How do you get a small protein to hold on to a surface where exposed hydrophobic side chains sit among amides, hydroxyls and charges of both signs? Covering the greasy parts can pay, but every polar group buried along the way gives up water and needs a partner in return. That is the problem at this site on pyridoxamine 5'-phosphate oxidase from Roseobacteraceae.

Here is the target: MNDADLPTWSHDLAQLFNASWAVLLPQSVSSRVDARLATLATLGDDGAPQARGVVLRAADPARCTVDVFTDAATQKCDEIMADPRAALTLWREDVLLQIRLRGTIDIIEGALAQEAWAGLSDRALPDYGVSPKPGTPITDADAYTRSADAARFAILRLTVETMDVVSLNRPTHTRAFYTRHDDWRGAWRAP

And here is our starting minibinder, with 64 residues in three helices: MSLKDDEEEELEIIDFIANLTPKEFKEFYEYLKENPGATTPAAQRKLIRRFMRRVRRRRRRRRR

Folding the sequences together gives this model.
């Protein structure tokens, strides 16, 4: 990559903060679903870390929240109810940016989630009604059913407390750490 | 061809947002909230580009 193609924003704390939220906003990506893939980490019931792939559905920079959708019957929802602390990591290959969010999750369901449920495509609706519930042992690969069940639909809203950003898009790599406590002004860290 | 154009637009949007002042960033967020009817990625990108033109026009007037 020659210098003319390098991003200009990765060596300024305020610009990198803005770029990180641009990456998190679903509106800034094209139709590529893989650009919204992230890993969500939660605390397992034995205290061990648990992690799985999720899809970013919304980001709100004013409140510093991100949303993913899930089935309320999943193990991750049980884990969050027991301990709401969570982390979310996303790698955006086109700008060589790793974003790590830490905070707490509120589970939103029922009437409060109705607008998001109503916006799902017909093909997506049966993802929220797998029986037996996700994670249940089954005897054959297809020994389950799917149905659209609004009572199973949940939004996981992560309220971000810290954002840790590694940028590899220039020869000198950078790492910035932002917190709600410092009004998101940020500070450099060694990569 | 079409994928290349989409990738260039995504990078342009990220670069634009990255270079917003704190005041402009708050304005950008409020602009998106005020226009919730853009439900597809293409419509949302058009909404963002309209905002980009608005900011660029304002910056030119201030330099005079």
């Amino acid at each position: 990559m020659n210098d003319a193609d390098l991003p200009t924003w990765s060596h300024d704390l305020a610009q990198l903060f803005n770029a990180s939220w641009a990456v998190l906003l679903p509106q800034s990506v094209s139709s590529r679903v893989d650009a919204r893939l992230a890993t969500l980490a939660t605390l397992g019931d034995d205290g061990a870390p648990q992690a799985r792939g999720v899809v970013l559905r919304a980001a709100d920079p004013a409140r510093c929240t991100v949303d993913v959708f899930t089935d309320a019957a999943t193990q991750k929802c049980d884990e969050i109810m027991a301990d709401p602390r969570a982390a979310l990591t996303l790698w955006r290959e086109d700008v060589l940016l790793q974003i790590r969010l830490r905070g707490t999750i509120d589970i939103i369901e029922g009437a409060l989630a109705q607008e998001a449920w109503a916006g799902l495509s017909d093909r997506a609706l049966p993802d929220y009604g797998v029986s037996p519930k996700p994670g249940t042992p089954i005897t054959d690969a297809d020994a389950y059913t799917r149905s659209a069940d609004a009572a199973r639909f949940a939004i996981l809203r992560l309220t971000v407390e810290t954002m840790d950003v590694v940028s590899l898009n220039r020869p000198t790599h950078t790492r910035a750490f932002y917190t709600r406590h410092d009004d998101w002004r940020g500070a450099w860290r060694a990569p | 061809m079409s994928l290349k154009d989409d990738e260039e637009e995504e990078l342009e949007i990220i670069d634009f947002i990255a270079n917003l002042t704190p005041k402009e960033f708050k304005e950008f967020y409020e602009y998106l909230k005020e226009n919730p009817g853009a439900t597809t990625p293409a419509a949302q990108r058009k909404l963002i580009r309209r905002f980009m033109r608005r900011v660029r026009r304002r910056r030119r007037r201030r330099r005079r």

Everything you will hear is calculated: the structures are predictions, and a model's assessment of the interface, with no experiment behind it, decides each outcome.

At the outset, the binder's first helix runs past target W9, N18 and A22, with binder E10 reaching target R32. Its second helix brings F25 and Y29 to the region of target W21 and P61, and its third meets target Q27. A script picks the mutations, and we compare each step with the current lead, the best design so far.

We begin with D6Y/L20I, which is computed to be unfavorable. Binder D6 has no lasting contact with the target, while L20, in a loop, forms a backbone hydrogen bond to target N18. The variant cannot be placed reliably, so we have no new contacts to read, and the starting design stays.

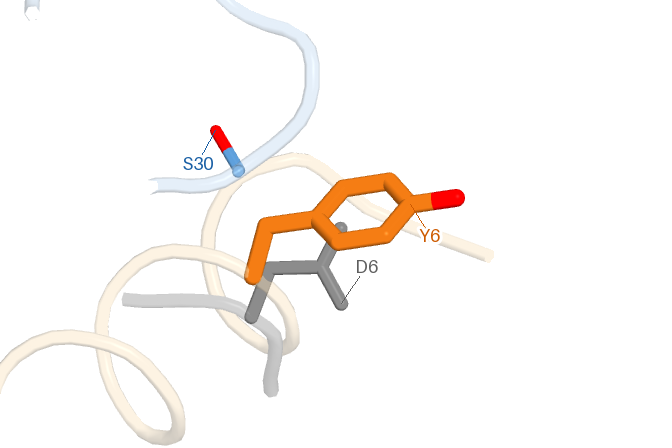
D6Y is shown near target S30, with the old side chain in gray, the new one in orange and target residues in blue. In every panel, a dashed line is a polar contact in that particular model; a bond that most other predictions lack is treated as absent in the text.

Next comes D15E/Q44L, and the prediction is favorable. Binder D15 only grazes target T8 and W9, whereas glutamate, one methylene longer, hydrogen bonds to W9. At binder position 44, leucine lies against target Q27 as glutamine did, plausibly with less cost in shedding water. Elsewhere, binder K33 gains a salt bridge to target D60, and binder Y29 a hydrogen bond to the backbone of target W21. We cannot divide the credit, and both mutations enter the current lead.

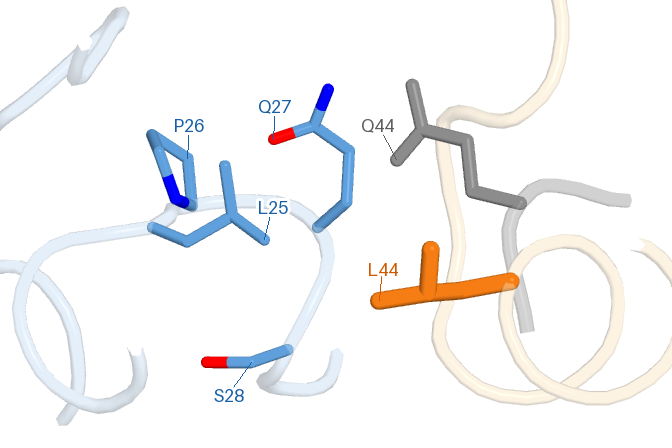
Q44L is shown with target L25, P26, Q27 and S28.

A18V/K33S is computed to be strongly unfavorable. Binder A18 nestles against target W9 and A19, its backbone hydrogen bonded to target N18. A branched valine may crowd that spot, and serine at binder position 33 cannot make a salt bridge. With no trustworthy model of this complex, either explanation remains a guess.

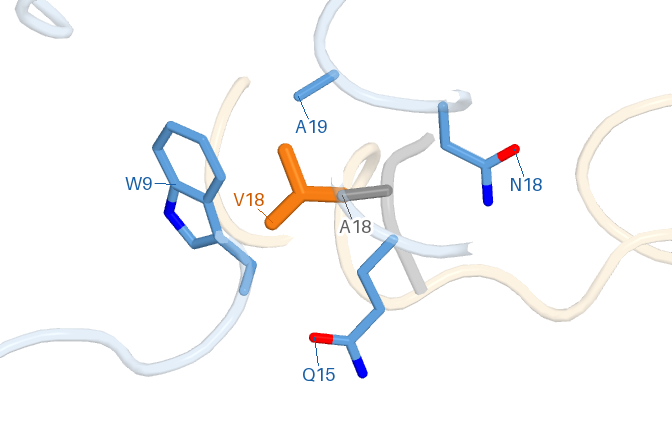
A18V is shown among target W9, Q15, N18 and A19.

For L11E/K33M/A38L, the calculation is also very unfavorable, and the binding geometry is again unresolved. Binder L11 brushes target D94 and V95, so a glutamate there might be repelled by the aspartate. Methionine removes the charge of binder K33, while binder A38 had only a marginal contact with target Q27. We cannot single out a cause.

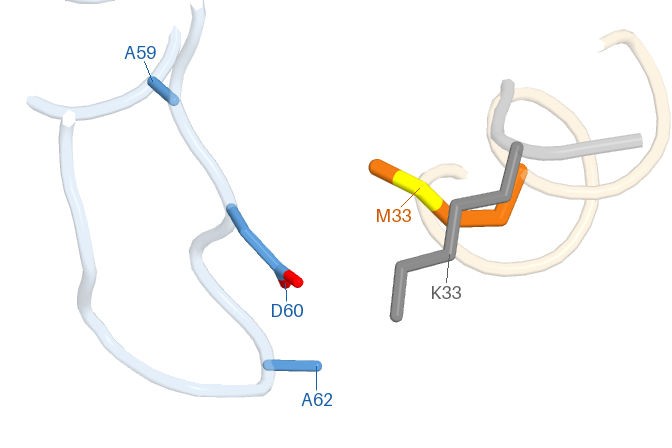
K33M is shown beside target A59, D60 and A62.

Now consider E10K/E15F, which comes out markedly unfavorable. Binder E10 pairs with target R32 and hydrogen bonds to the backbone of target S30, though it sits near the like charge of D94. Lysine pairs with that aspartate but gives up both earlier polar interactions. Phenylalanine at binder position 15 loses the hydrogen bond to target W9 and finds no steady replacement. The new salt bridge apparently cannot make up for the rest.

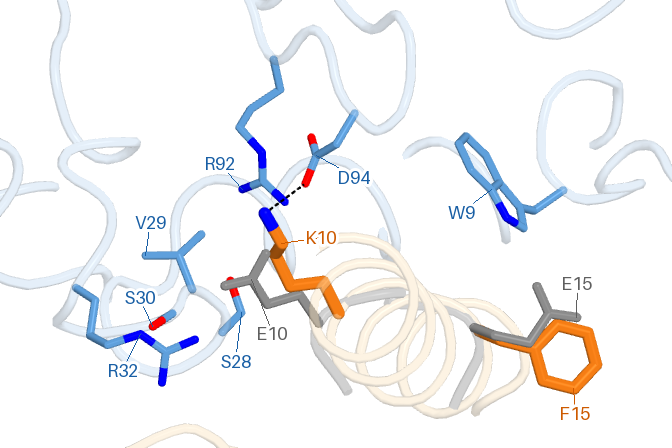
E10K and E15F are shown with target W9, S30, R32, R92 and D94.

With E30Y/T39H, we get a large unfavorable change in the prediction. Binder E30 and T39 only skim target A62 and Q27, respectively. The tyrosine finds no stable partner, and the histidine just reaches target E115. Binder Y29 and K33 lose their polar links to target W21 and D60, but the mutated residues' own contacts do little to explain the result.

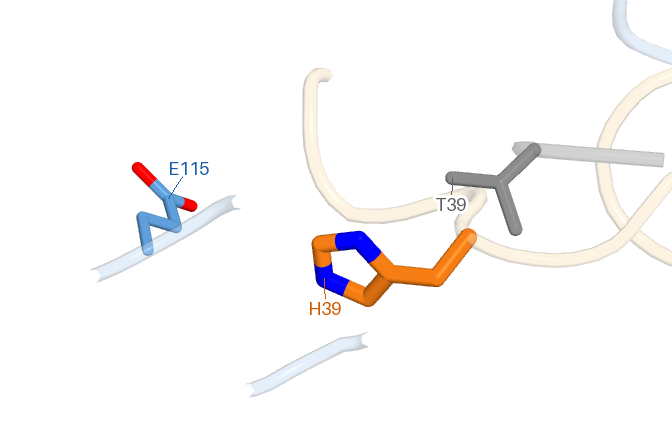
T39H is shown near target E115, with the old binder laid onto the new pose.

I17V/A38P/P41G is computed to be highly unfavorable. Valine preserves the contacts of binder I17 with target N18 and A22, and proline at binder position 38 loses only a faint touch on target Q27. Glycine, however, gives up the contact that binder P41 makes with target V29 and S30. Replacing a rigid ring with so flexible a residue could loosen the beginning of the third helix.

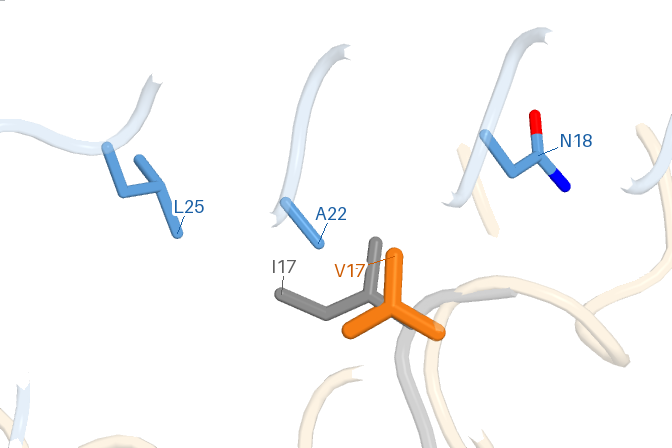
I17V is shown against target N18, A22 and L25.

Take A18T/F25L/A38S: the computed effect is severely unfavorable. In the current lead, binder F25 rests against target F17, N18, W21 and P61, a largely nonpolar patch well suited to an aromatic ring. Leucine offers less surface, and threonine adds a branch at binder position 18, next to target W9. Serine replaces the peripheral binder A38. The model settles on no dependable arrangement, so these are only possible causes.

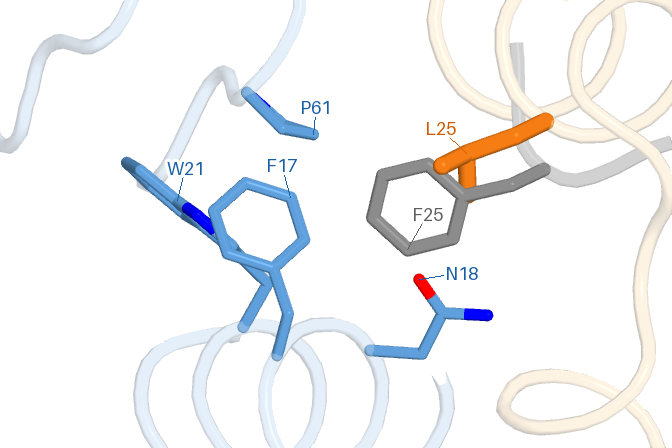
F25L is shown with target F17, N18, W21 and P61, with the variant laid onto the earlier design's pose.

The pair P41A/R49K is predicted to be unfavorable. Neither arginine nor lysine at binder position 49 holds a steady contact. Alanine at binder position 41, like glycine before it, fails to keep proline's contact with target V29 and S30. That repetition suggests the ring is useful, although neither replacement is tested alone.

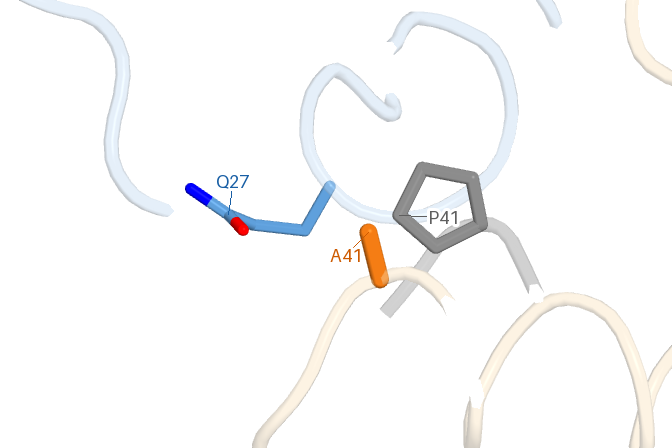
P41A is shown near target Q27, with the old binder laid onto the new pose.

F25Y/L44R registers as strongly unfavorable in the calculation. Tyrosine at binder position 25 still meets target N18 and P61 but loses F17 and W21, perhaps because its hydroxyl is awkward to accommodate. Arginine at binder position 44 stays against target Q27 and even adds a hydrogen bond to its backbone. An added hydrogen bond, you see, does not guarantee a better predicted interface.

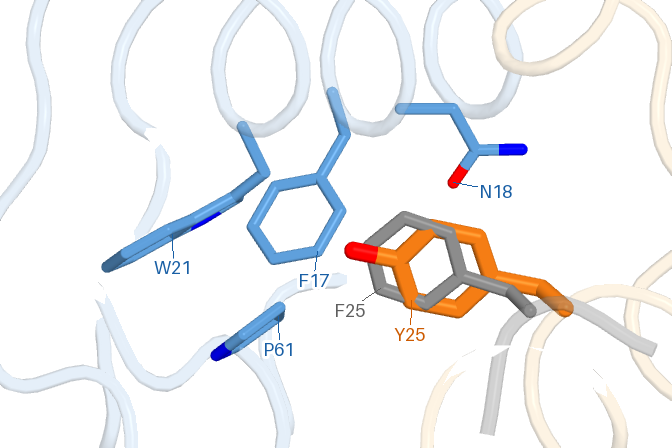
F25Y is shown with target F17, N18, W21 and P61.

What about A18S/L44Q? It is computed to be unfavorable by a wide margin. Serine keeps the contacts of binder A18 and adds target Q15, and the restored glutamine still lies against target Q27. Farther off, binder L32 leaves target L25, and binder P41 leaves target V29. The local contacts offer no clear explanation, but both mutations put polar groups where nonpolar ones were, which may make burial more costly.

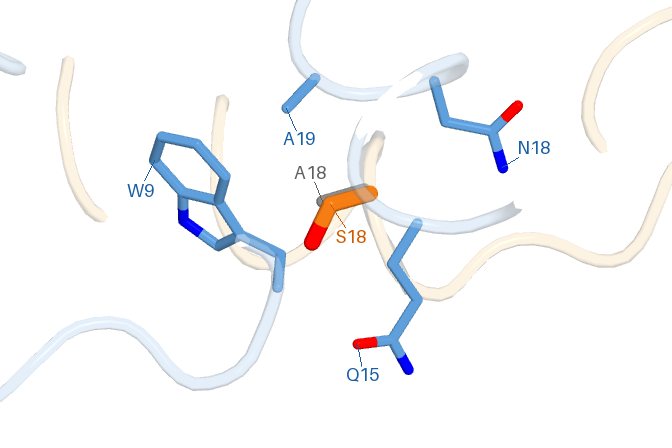
A18S is shown among target W9, Q15, N18 and A19.

E10Q/E15A/L20F is computed to be roughly neutral. Glutamine at binder position 10 keeps the backbone hydrogen bond to target S30, shedding both the salt bridge to R32 and the repulsion from D94. Alanine at binder position 15 drops the hydrogen bond to target W9, and binder F20 preserves the backbone link to target N18. The lost interactions seem dispensable here, unless phenylalanine compensates. We keep the current lead.

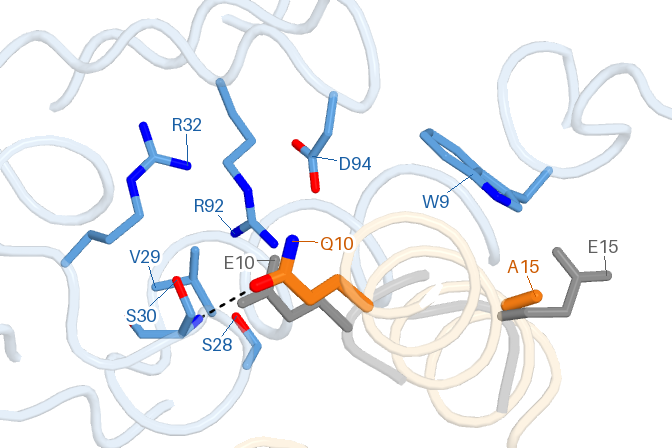
E10Q and E15A are shown with target W9, S30, R32, R92 and D94.

L20F/Y29G/K33I is computed to be strongly favorable. Binder F20 again keeps its backbone bond to target N18. Glycine at binder position 29 surrenders tyrosine's contacts with target W21 and P61. Isoleucine at binder position 33 gives up the salt bridge to target D60, escapes the like charge of R63, and settles against A62 and R63.

Meanwhile, binder F28 now meets target L25, binder L32 meets target P61, and binder E10 pairs with target R92. My inference is that removing the bulky tyrosine lets the second helix seat its nonpolar face better. Losing that salt bridge is evidently tolerable, so it need not explain the earlier results with serine and methionine. No mutation is isolated, and all three join the current lead.

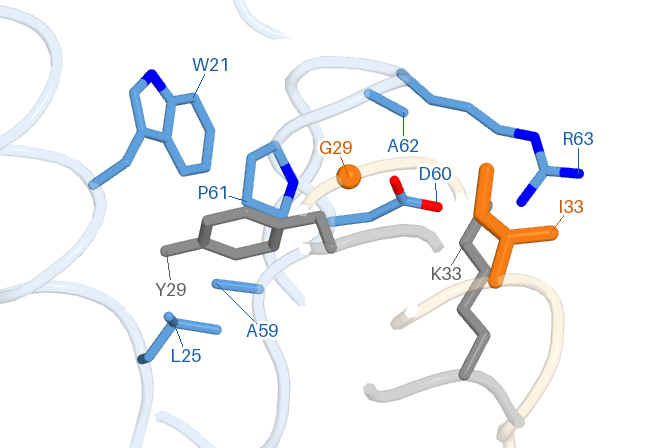
K33I and Y29G are shown with target W21, L25, D60, P61, A62 and R63.

For E7R/I14W/I48L, the prediction is heavily unfavorable. Binder E7 now forms a salt bridge with target R32, so arginine could turn attraction into repulsion. Tryptophan may be too large where binder I14 meets target A22, and leucine reshapes the side chain that binder I48 sets against target Q27. The variant's placement is too uncertain to check these ideas.

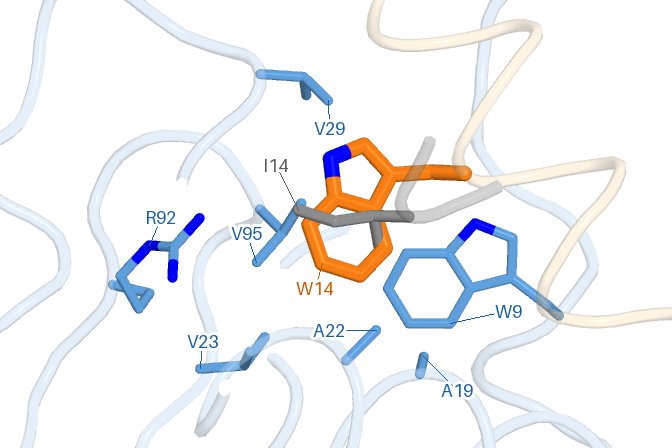
I14W is shown with target W9, A19, A22, V23 and V29.

F25Y/E30I is computed to be very unfavorable. Tyrosine at binder position 25 keeps target F17 and N18 this time, but loses W21 and P61. Isoleucine at binder position 30 loses a slight contact with target A62, and binder I14 parts from target A22. Both tyrosine variants lose W21, which suggests that the hydroxyl disturbs the ring's fit.

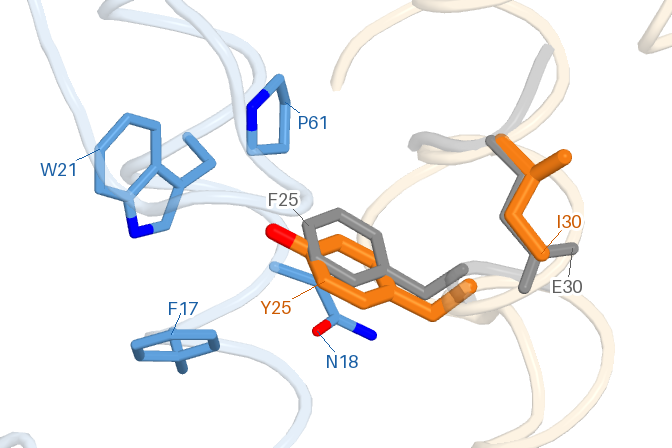
F25Y and E30I are shown with target F17, N18, W21 and P61.

Our best design, then, carries D15E/L20F/Y29G/K33I/Q44L. It is computed to be far more favorable than the start, with a confidently predicted interface.

Here is its sequence: MSLKDDEEEELEIIEFIANFTPKEFKEFGEYLIENPGATTPAALRKLIRRFMRRVRRRRRRRRR

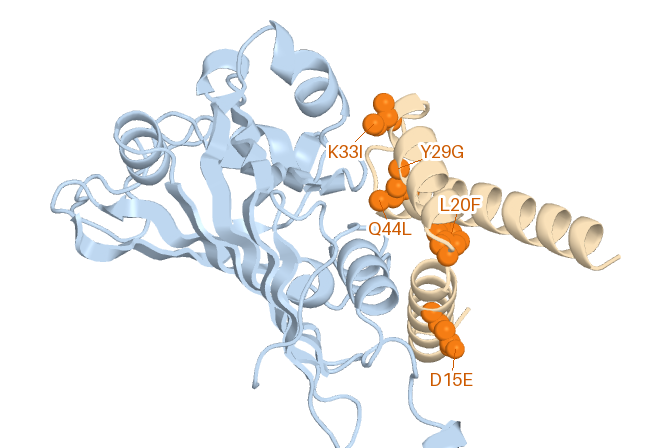
The whole final complex is shown with the target in pale blue, the binder in pale orange and the side chains that differ from the start as orange spheres.

So what does this target want? Remembering that the mutations always come in groups, the predictions favor a nonpolar center. That means phenylalanine at binder position 25 against target F17, W21 and P61, supported by binder F28 and L32 on target L25. They favor a small glycine at binder position 29 together with isoleucine at 33, beside target A62 and R63. On the binder's first helix, they favor I14 and I17 against target A22, and a compact alanine at 18 against target W9 and A19.

Around this center, the preferred model has backbone hydrogen bonds from binder A18 and F20 to target N18, and binder glutamates at 7 and 10 facing target R32 and R92. The binder's third helix surrounds target Q27 with P41, L44 and I48, while its R45 supplies hydrogen bonds.

The predictions argue against larger or polar side chains at binder position 18, tyrosine or leucine at 25, positive charge at 7 or 10, tryptophan at 14, loss of proline at 41, and polar replacements at 44. Overall, they appear to favor a close nonpolar fit over any single added hydrogen bond or salt bridge.